User: The target is small ribosomal subunit protein bS6: MEYELTVLIHPDLESDLEKPLTKVRELIKSTGGTIKNEDVWGKKKLAYRIKKEDFAVYVCFEVELPADAPLKISNTLNITDEVLRYLLVKVDEKERKALAAAKKNAGEDSEEE

The starting design is a 63-residue minibinder: SNYMTTREMIRELARQYLKFREDITPENKKALKRFLRDFYEEKGKYDSAVREYIYFFLDLIGP

Folding the sequences together gives this model.
Amino acid sequence: MEYELTVLIHPDLESDLEKPLTKVRELIKSTGGTIKNEDVWGKKKLAYRIKKEDFAVYVCFEVELPADAPLKISNTLNITDEVLRYLLVKVDEKERKALAAAKKNAGEDSEEE
Amino acid sequence: SNYMTTREMIRELARQYLKFREDITPENKKALKRFLRDFYEEKGKYDSAVREYIYFFLDLIGP
């Protein structure tokens, strides 16, 4: 199943980004996941402090995960000091198409009454 | 109007958010919040992943 994972990495690690990224990569792989793409968005100032930090390094992963991996990844990231915040979401084009069709059909049914 | 994949939409949200972080003003904050609302109404409400990223960036913008 396709997922997007965005992580906000501790700014002090910008000079040695391979260390926290290797942690995240190994976590993904240890749950049976596959990394399809990894994109570093850069270091940016935060609007408010997160874990006493004013900056974060943003990194986005495109991953493929088995069904039990997302919960395991989330639980581990929640206790990973190098990661200030994260978002892990399922990417499902089939679900998107079904939701759009359902809303269209509901609107059409209402108009046709 | 133009079709975008889920990943393309996430990348556009990220691009606009990161651009805002380079020039933080009250006017640019309002503009970004309006962009996120319009993007939700136009494209994002039909895509659960895009919806989650809109909420993620709204929270990171701050009050």
């Amino acid at each position: 199943m396709e997922y997007e994972l965005t992580v906000l990495i501790h700014p002090d690690l910008e000079s040695d980004l391979e260390k926290p990224l290797t942690k995240v990569r190994e976590l993904i792989k240890s749950t049976g996941g596959t990394i399809k793409n990894e994109d570093v968005w850069g270091k940016k100032k935060l609007a408010y402090r997160i874990k006493k930090e004013d900056f974060a390094v943003y990194v986005c992963f495109e991953v493929e995960l088995p069904a039990d991996a997302p919960l395991k990844i989330s639980n581990t990231l929640n206790i990973t000091d190098e990661v200030l915040r994260y978002l892990l979401v399922k990417v499902d084009e089939k679900e998107r198409k079904a939701l759009a069709a359902a809303k269209k059909n509901a609107g059409e049914d209402s108009e046709e009454e | 109007s133009n079709y975008m994949t889920t990943r393309e939409m996430i990348r556009e949200l990220a691009r606009q958010y990161l651009k805002f972080r380079e020039d933080i003003t009250p006017e640019n904050k309002k503009a970004l919040k309006r962009f996120l609302r319009d993007f939700y109404e136009e494209k994002g409400k039909y895509d659960s992943a895009v919806r989650e990223y809109i909420y993620f960036f709204l929270d990171l913008i701050g009050p």

How does it sit on the target?

Model: Its first and third helices lie across the target's strands. On helix 1, Arg7 forms salt bridges with target Glu2, Glu4 and Glu62, while Leu18 rests against target Trp41, Lys44 and Tyr58. On helix 3, Tyr53 and Phe56 cover the surface around target Leu87. All structures here are computed, so every effect on binding is a prediction rather than a measurement. Each step is compared with the parent, the best design up to that point.

User: What does F56I do?

Model: It ranks worse. Phe56, on helix 3, lies against target Leu8, Arg85, Tyr86 and Leu87, whereas the isoleucine variant cannot be placed reliably. A smaller, branched side chain probably cannot cover that patch as a flat ring does.

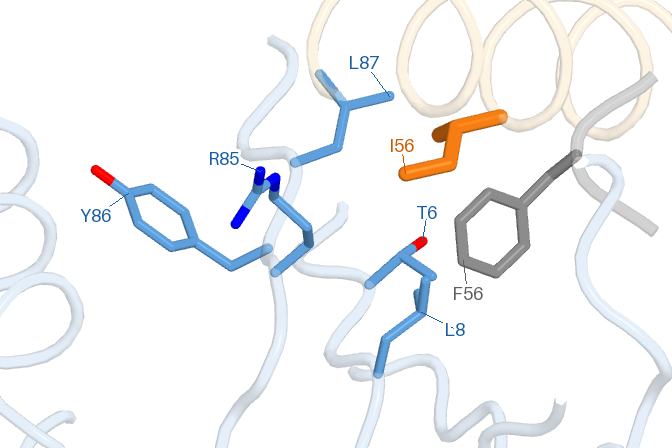
F56I beside target Leu8, Arg85, Tyr86 and Leu87, with the old side chain gray, the new one orange and target residues blue. Throughout, dashed lines are the polar contacts of just the one model drawn; the text counts only contacts that most of the models share.

User: And F57M+I61V?

Model: Predicted affinity is lower. On helix 3, Phe57 has no lasting target contact and Ile61 only grazes target Ala47, yet the variant's placement is uncertain. The contacts don't explain this, and neither swap can be singled out.

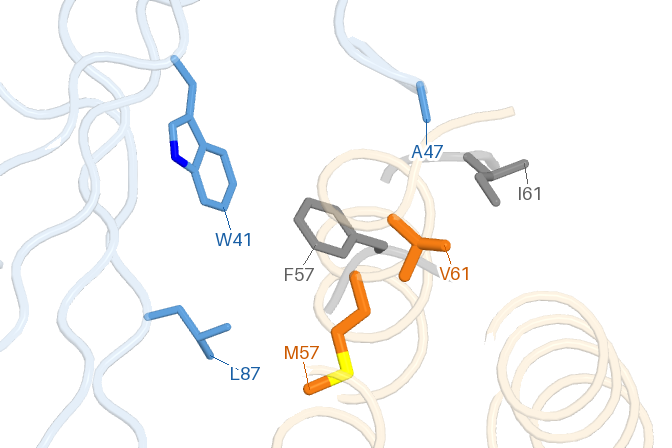
F57M+I61V near target Trp41, Ala47 and Leu87.

User: What about R11H+K45R?

Model: This pair ranks better and is carried forward. On helix 1, Arg11 leans on target Trp41, while His11 instead hydrogen-bonds to target Glu4. Position 45, on helix 2, makes no consistent contact either way, and binder Tyr3 gains contact with target Lys97. The new hydrogen bond may help, but the two swaps are not tested separately.

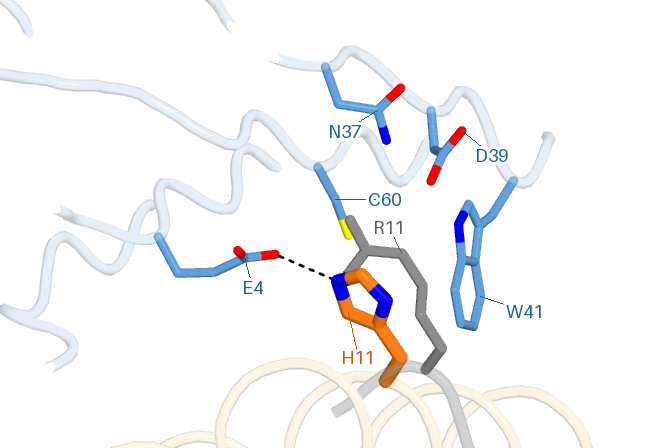
R11H among target Glu4, Asp39 and Trp41.

User: How does I24V fare?

Model: Predicted affinity is higher, so Val24 joins the parent. In a binder loop, Ile24 touches target Lys45, a contact the shorter valine gives up. Elsewhere, binder Glu22 settles against target Lys44, and binder Tyr53 adds a hydrogen bond to the backbone of target Thr6. The benefit may therefore be indirect, through a change in how the binder sits.

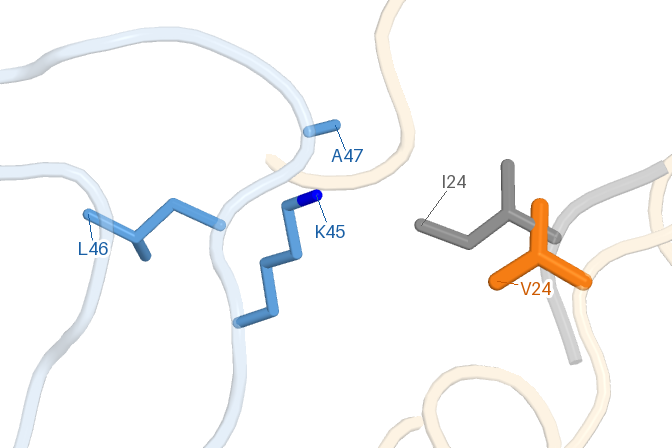
I24V beside target Lys45, Leu46 and Ala47.

User: What happens with M4D+Y53F?

Model: The design ranks far worse. The backbone of Met4, in the binder's opening loop, hydrogen-bonds to target Arg96. Binder Tyr53 lies on target Glu4, Thr6, Leu87 and Val89 and hydrogen-bonds to that threonine. The variant has no dependable binding position. Losing the tyrosine hydroxyl is a plausible cause, though this step cannot separate it from the added charge at position 4.

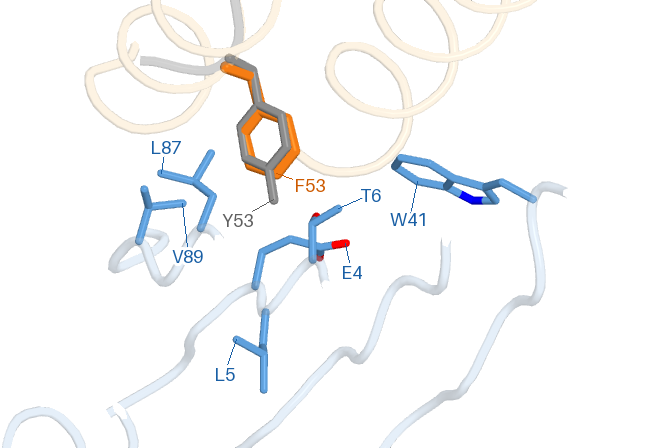
Y53F among target Glu4, Thr6, Leu87 and Val89.

User: And Y53L?

Model: Predicted affinity is far lower, and no clear docking emerges. Leucine is hydrophobic, but it has neither the hydroxyl that bonds to target Thr6 nor the ring that spreads over target Leu87 and Val89. Both losses could matter.

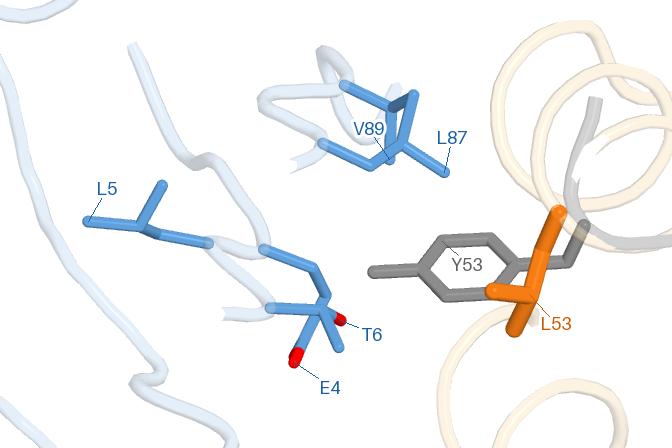
Y53L facing target Thr6, Leu87 and Val89.

User: What does Y17K+Y53S give?

Model: It ranks much worse. Tyr17, on helix 1, rests on target Tyr58 and hydrogen-bonds to it, while binder Tyr53 holds the patch around target Thr6. With lysine and serine, the complex is poorly defined. Removing an aromatic contact from each helix probably costs packing, though each swap's share is unknown.

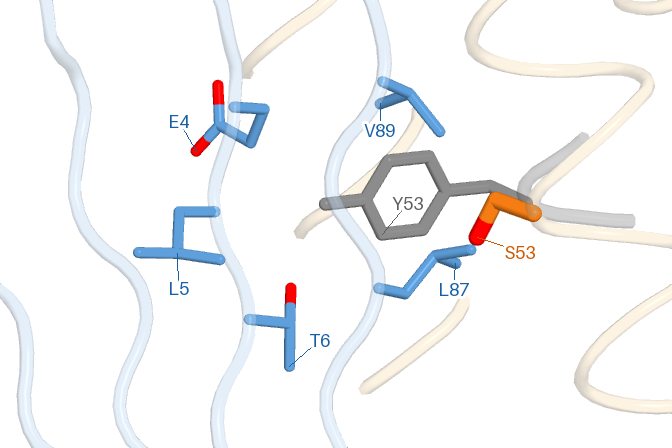
Y53S near target Glu4, Thr6, Leu87 and Val89.

User: How about L18F+L60Y?

Model: Predicted affinity is lower. Phe18 keeps leucine's partners, target Trp41, Lys44 and Tyr58. On helix 3, Tyr60 trades leucine's contact with target Leu8 for Tyr48, Ile50 and Arg85, hydrogen-bonding to the arginine. Meanwhile, binder Arg7 loses its bonds to target Glu2 and the Tyr3 backbone, and binder His11 loses its bond to target Glu4. The added bulk may shift the binder enough to loosen that polar network.

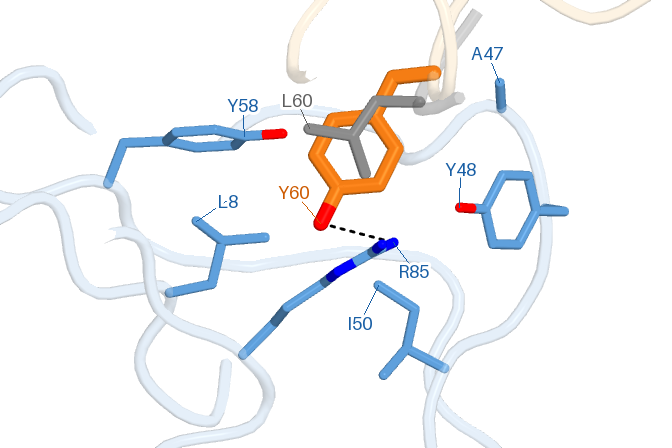
L60Y among target Leu8, Tyr48, Ile50 and Arg85.

User: What comes of F56L?

Model: It ranks far worse. The parent's ring spans target Leu8 and the stretch from Arg85 to Leu87, but the leucine variant finds no convincing fit. Together with the isoleucine result, this suggests that the position needs the ring's size and shape as well as hydrophobicity.

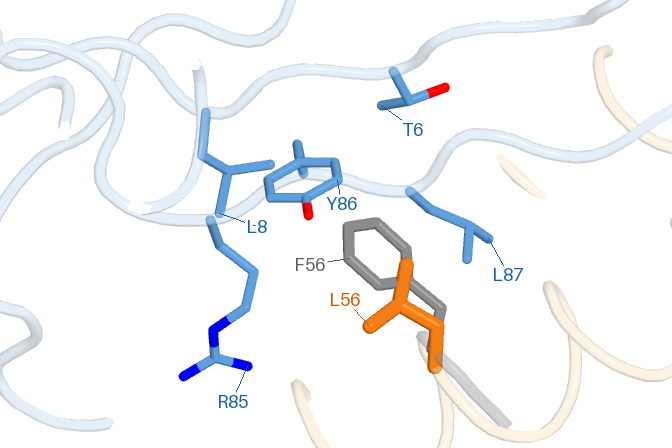
F56L overlaid on the parent's pose, by target Leu8, Arg85 and Leu87.

User: And A49R?

Model: Predicted affinity is much lower. Ala49, early in helix 3, sets its methyl group against target Val89. With arginine, the binder's position is unresolved, perhaps because a long, charged side chain has no room where helix meets strand.

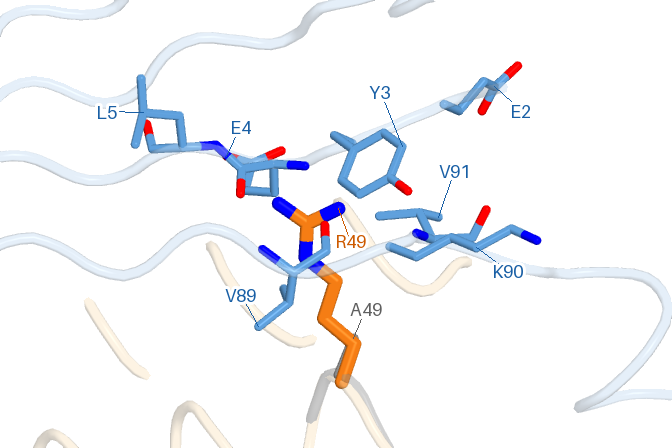
A49R laid onto the parent's pose, near target Glu4, Val89 and Val91.

User: What does G62N do?

Model: The variant ranks far worse. Gly62, in the binder's tail, only brushes target Ala47 and Tyr48, yet asparagine leaves the docking in doubt. Those contacts explain little. Glycine allows backbone shapes that most residues resist, which might matter at the end of helix 3.

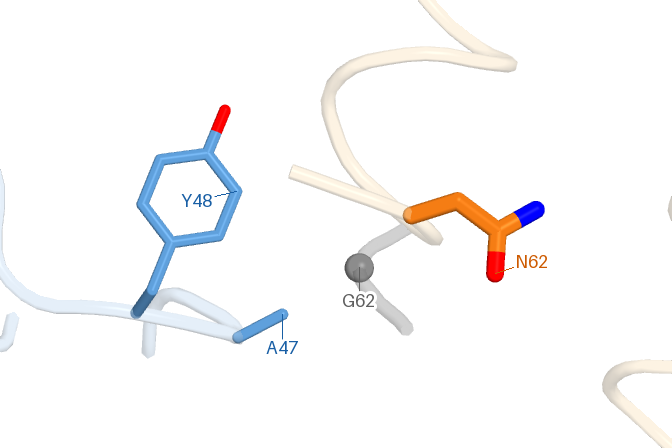
G62N overlaid on the parent's pose, beside target Ala47 and Tyr48.

User: How does R7Q fare?

Model: Its predicted affinity is far lower. Binder Arg7 pairs with target Glu2, Glu4 and Glu62 and hydrogen-bonds to the backbone of target Tyr3. The glutamine variant has no trustworthy placement. Glutamine can hydrogen-bond but is shorter and neutral, so this acidic cluster appears to need arginine's charge and reach.

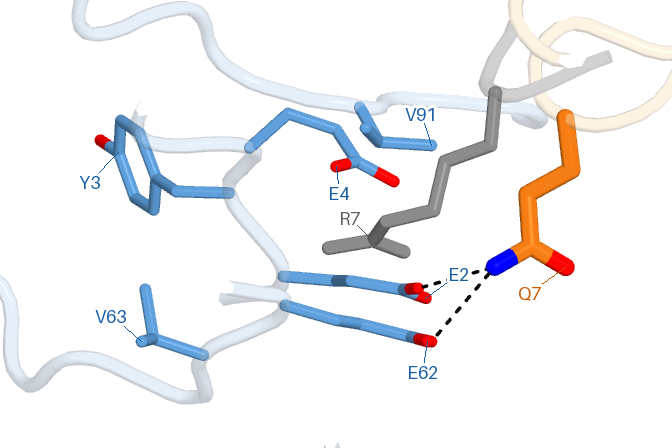
R7Q facing target Glu2, Tyr3, Glu4 and Glu62.

User: What about M9F?

Model: It ranks much worse. Met9, on helix 1, lies along target Arg96, and no well-defined complex forms with phenylalanine. A flexible methionine may fit around that arginine where a rigid ring cannot.

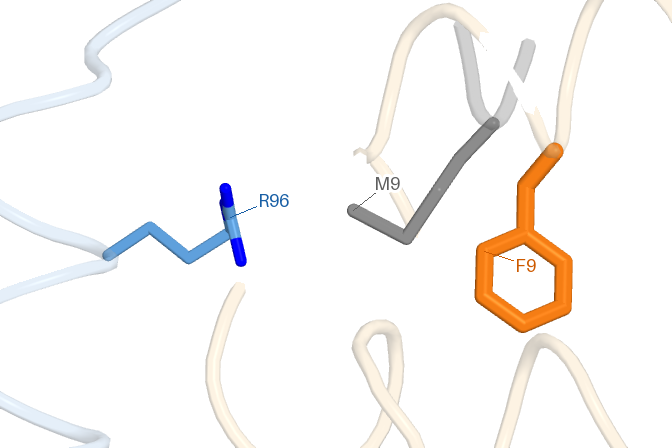
M9F laid onto the parent's pose, next to target Arg96.

User: And L18G+R21Q?

Model: Predicted affinity is lower. On helix 1, Gly18 loses leucine's contacts with target Trp41, Lys44 and Tyr58. Gln21 keeps arginine's contact with target Lys44 and its hydrogen bond to the Lys45 backbone, but no longer reaches Ala47. Binder Glu22 also parts from target Lys44. Lost packing at either position, or glycine's tendency to loosen helices, could contribute.

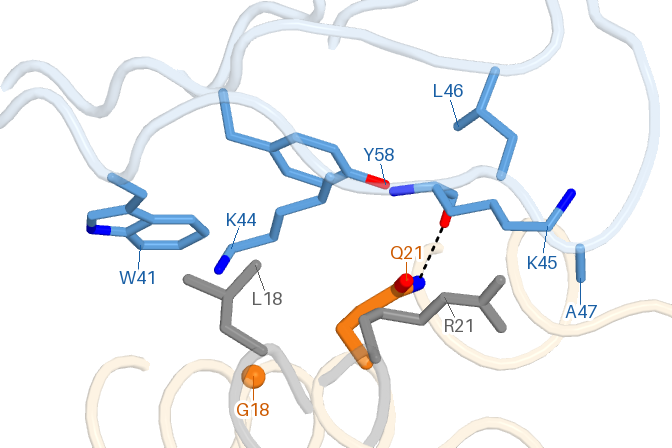
L18G+R21Q near target Trp41, Lys44, Lys45, Ala47 and Tyr58.

User: What happens with I10Y+Y46A?

Model: The pair ranks far worse. Ile10, on helix 1, sits against target Glu4, and Tyr46, on helix 2, against target Lys103. The variant's contacts are too uncertain to read. Tyr10 might crowd the interface while Ala46 leaves a gap, but their effects cannot be separated.

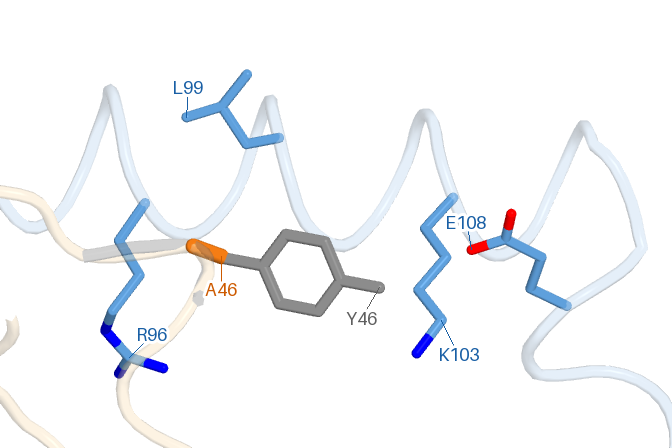
Y46A overlaid on the parent's pose, near target Arg96, Leu99 and Lys103.

User: What does Y53F do alone?

Model: Predicted affinity is far lower, with no reliable placement. Phenylalanine keeps the ring and removes only the hydroxyl that bonds to target Thr6. This swap is therefore damaging even without M4D, which points to that hydrogen bonding as an anchor. The leucine and serine variants agree, since neither can put a hydroxyl at that distance.

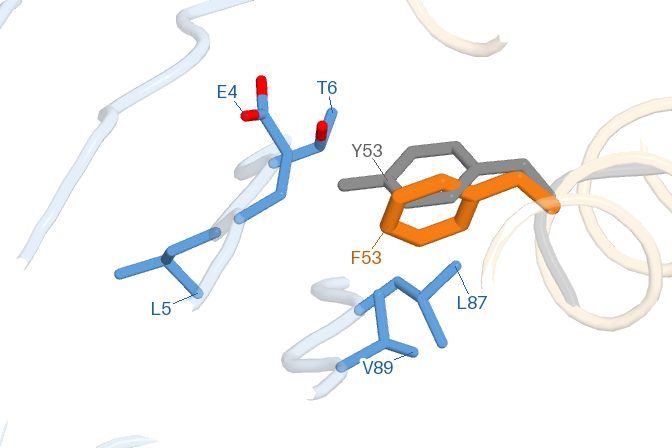
Y53F laid onto the parent's pose, by target Thr6, Leu87 and Val89.

User: How about T6G+M9L?

Model: It ranks much worse. The binder's own Thr6, at the start of helix 1, touches target Val91 and hydrogen-bonds to target Glu93 and Arg96, while binder Met9 rests on the same arginine. The variant's orientation is unclear. Glycine removes threonine's side-chain interactions and leucine changes the shape at position 9, so either could be responsible.

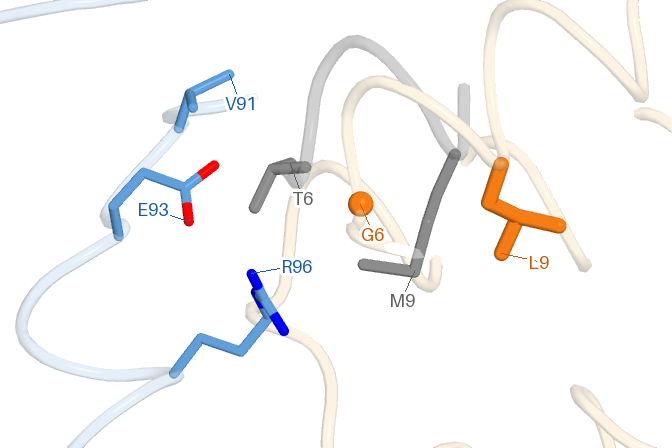
T6G+M9L overlaid on the parent's pose, beside target Val91, Glu93 and Arg96.

User: And R21L?

Model: Predicted affinity is far higher, and this becomes the parent. Binder Arg21 touches target Lys44 and Ala47 and hydrogen-bonds to the Lys45 backbone. Leu21 gives up that bond but nestles against target Lys44, Leu46 and Ala47. Binder Ala14 and Phe57 also gain contact with target Tyr58.

There are losses too: binder Tyr17's hydrogen bond to target Tyr58, Glu22's packing against target Lys44, and Phe56's contact with target Leu8. Nonpolar packing seems to outweigh them, and removing a positive charge beside the target's lysines may also help.

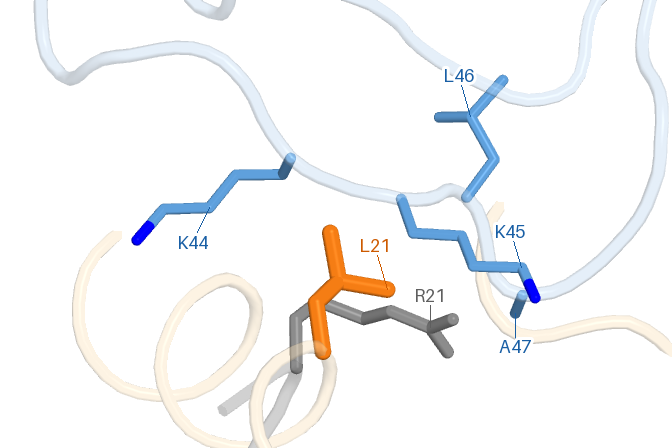
R21L against target Lys44, Lys45, Leu46 and Ala47.

User: What does L21Q give?

Model: It ranks far worse, so Leu21 stays. Gln21 still touches target Lys44 and restores the hydrogen bond to the Lys45 backbone, but loses Leu46 and Ala47. Binder Ala14 and Phe57 let go of target Tyr58. Binder Tyr17 and Asp59 gain hydrogen bonds to target Tyr58 and Tyr48, and Phe56 regains target Leu8, without making up the difference. Because glutamine is also neutral, leucine's advantage probably comes from nonpolar fit rather than charge removal alone.

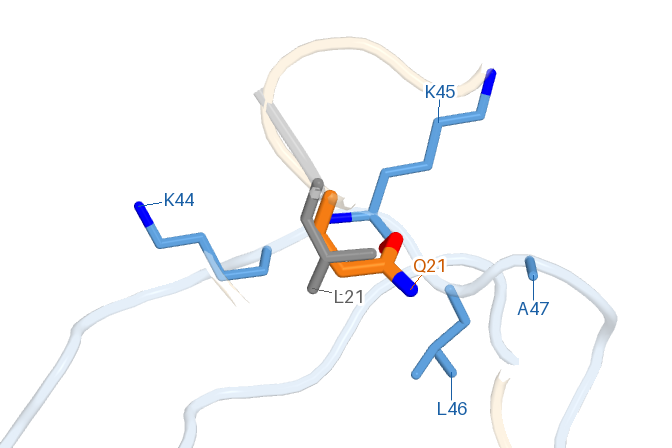
L21Q against target Lys44, Lys45, Leu46 and Ala47.

User: Which design ranks best overall?

Model: The one carrying R11H+R21L+I24V+K45R, with far higher predicted affinity than the start and a confidently modeled interface: SNYMTTREMIHELARQYLKFLEDVTPENKKALKRFLRDFYEEKGRYDSAVREYIYFFLDLIGP

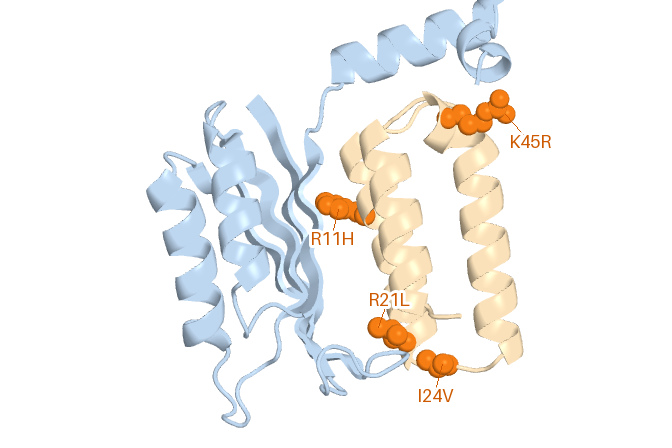
The whole final complex, with the target pale blue, the binder pale orange and side chains that differ from the start as orange spheres.

User: What does this target want from a binder?

Model: The predictions favor well-placed polar anchors amid close nonpolar packing. On helix 1, that means arginine at 7 for the target's glutamate cluster, leucine at 18 against target Trp41 and Tyr58, and leucine at 21 against target Leu46 and Ala47. On helix 3, they favor a small residue at 49, tyrosine at 53 with its hydroxyl on target Thr6, and phenylalanine at 56 over target Arg85 to Leu87. Binder Val24 is also favored, while His11 and Arg45 are supported only as a pair, with Arg45 ending up near the like charge of target Lys103.

The predictions argue against neutralizing binder position 7, removing the hydroxyl at 53, replacing the ring at 56 with a branched chain, or making 21 polar. They also disfavor a ring at 9, a long charged side chain at 49, and asparagine in place of Gly62. On this surface, an extra hydrogen bond is not expected to help when it costs good packing.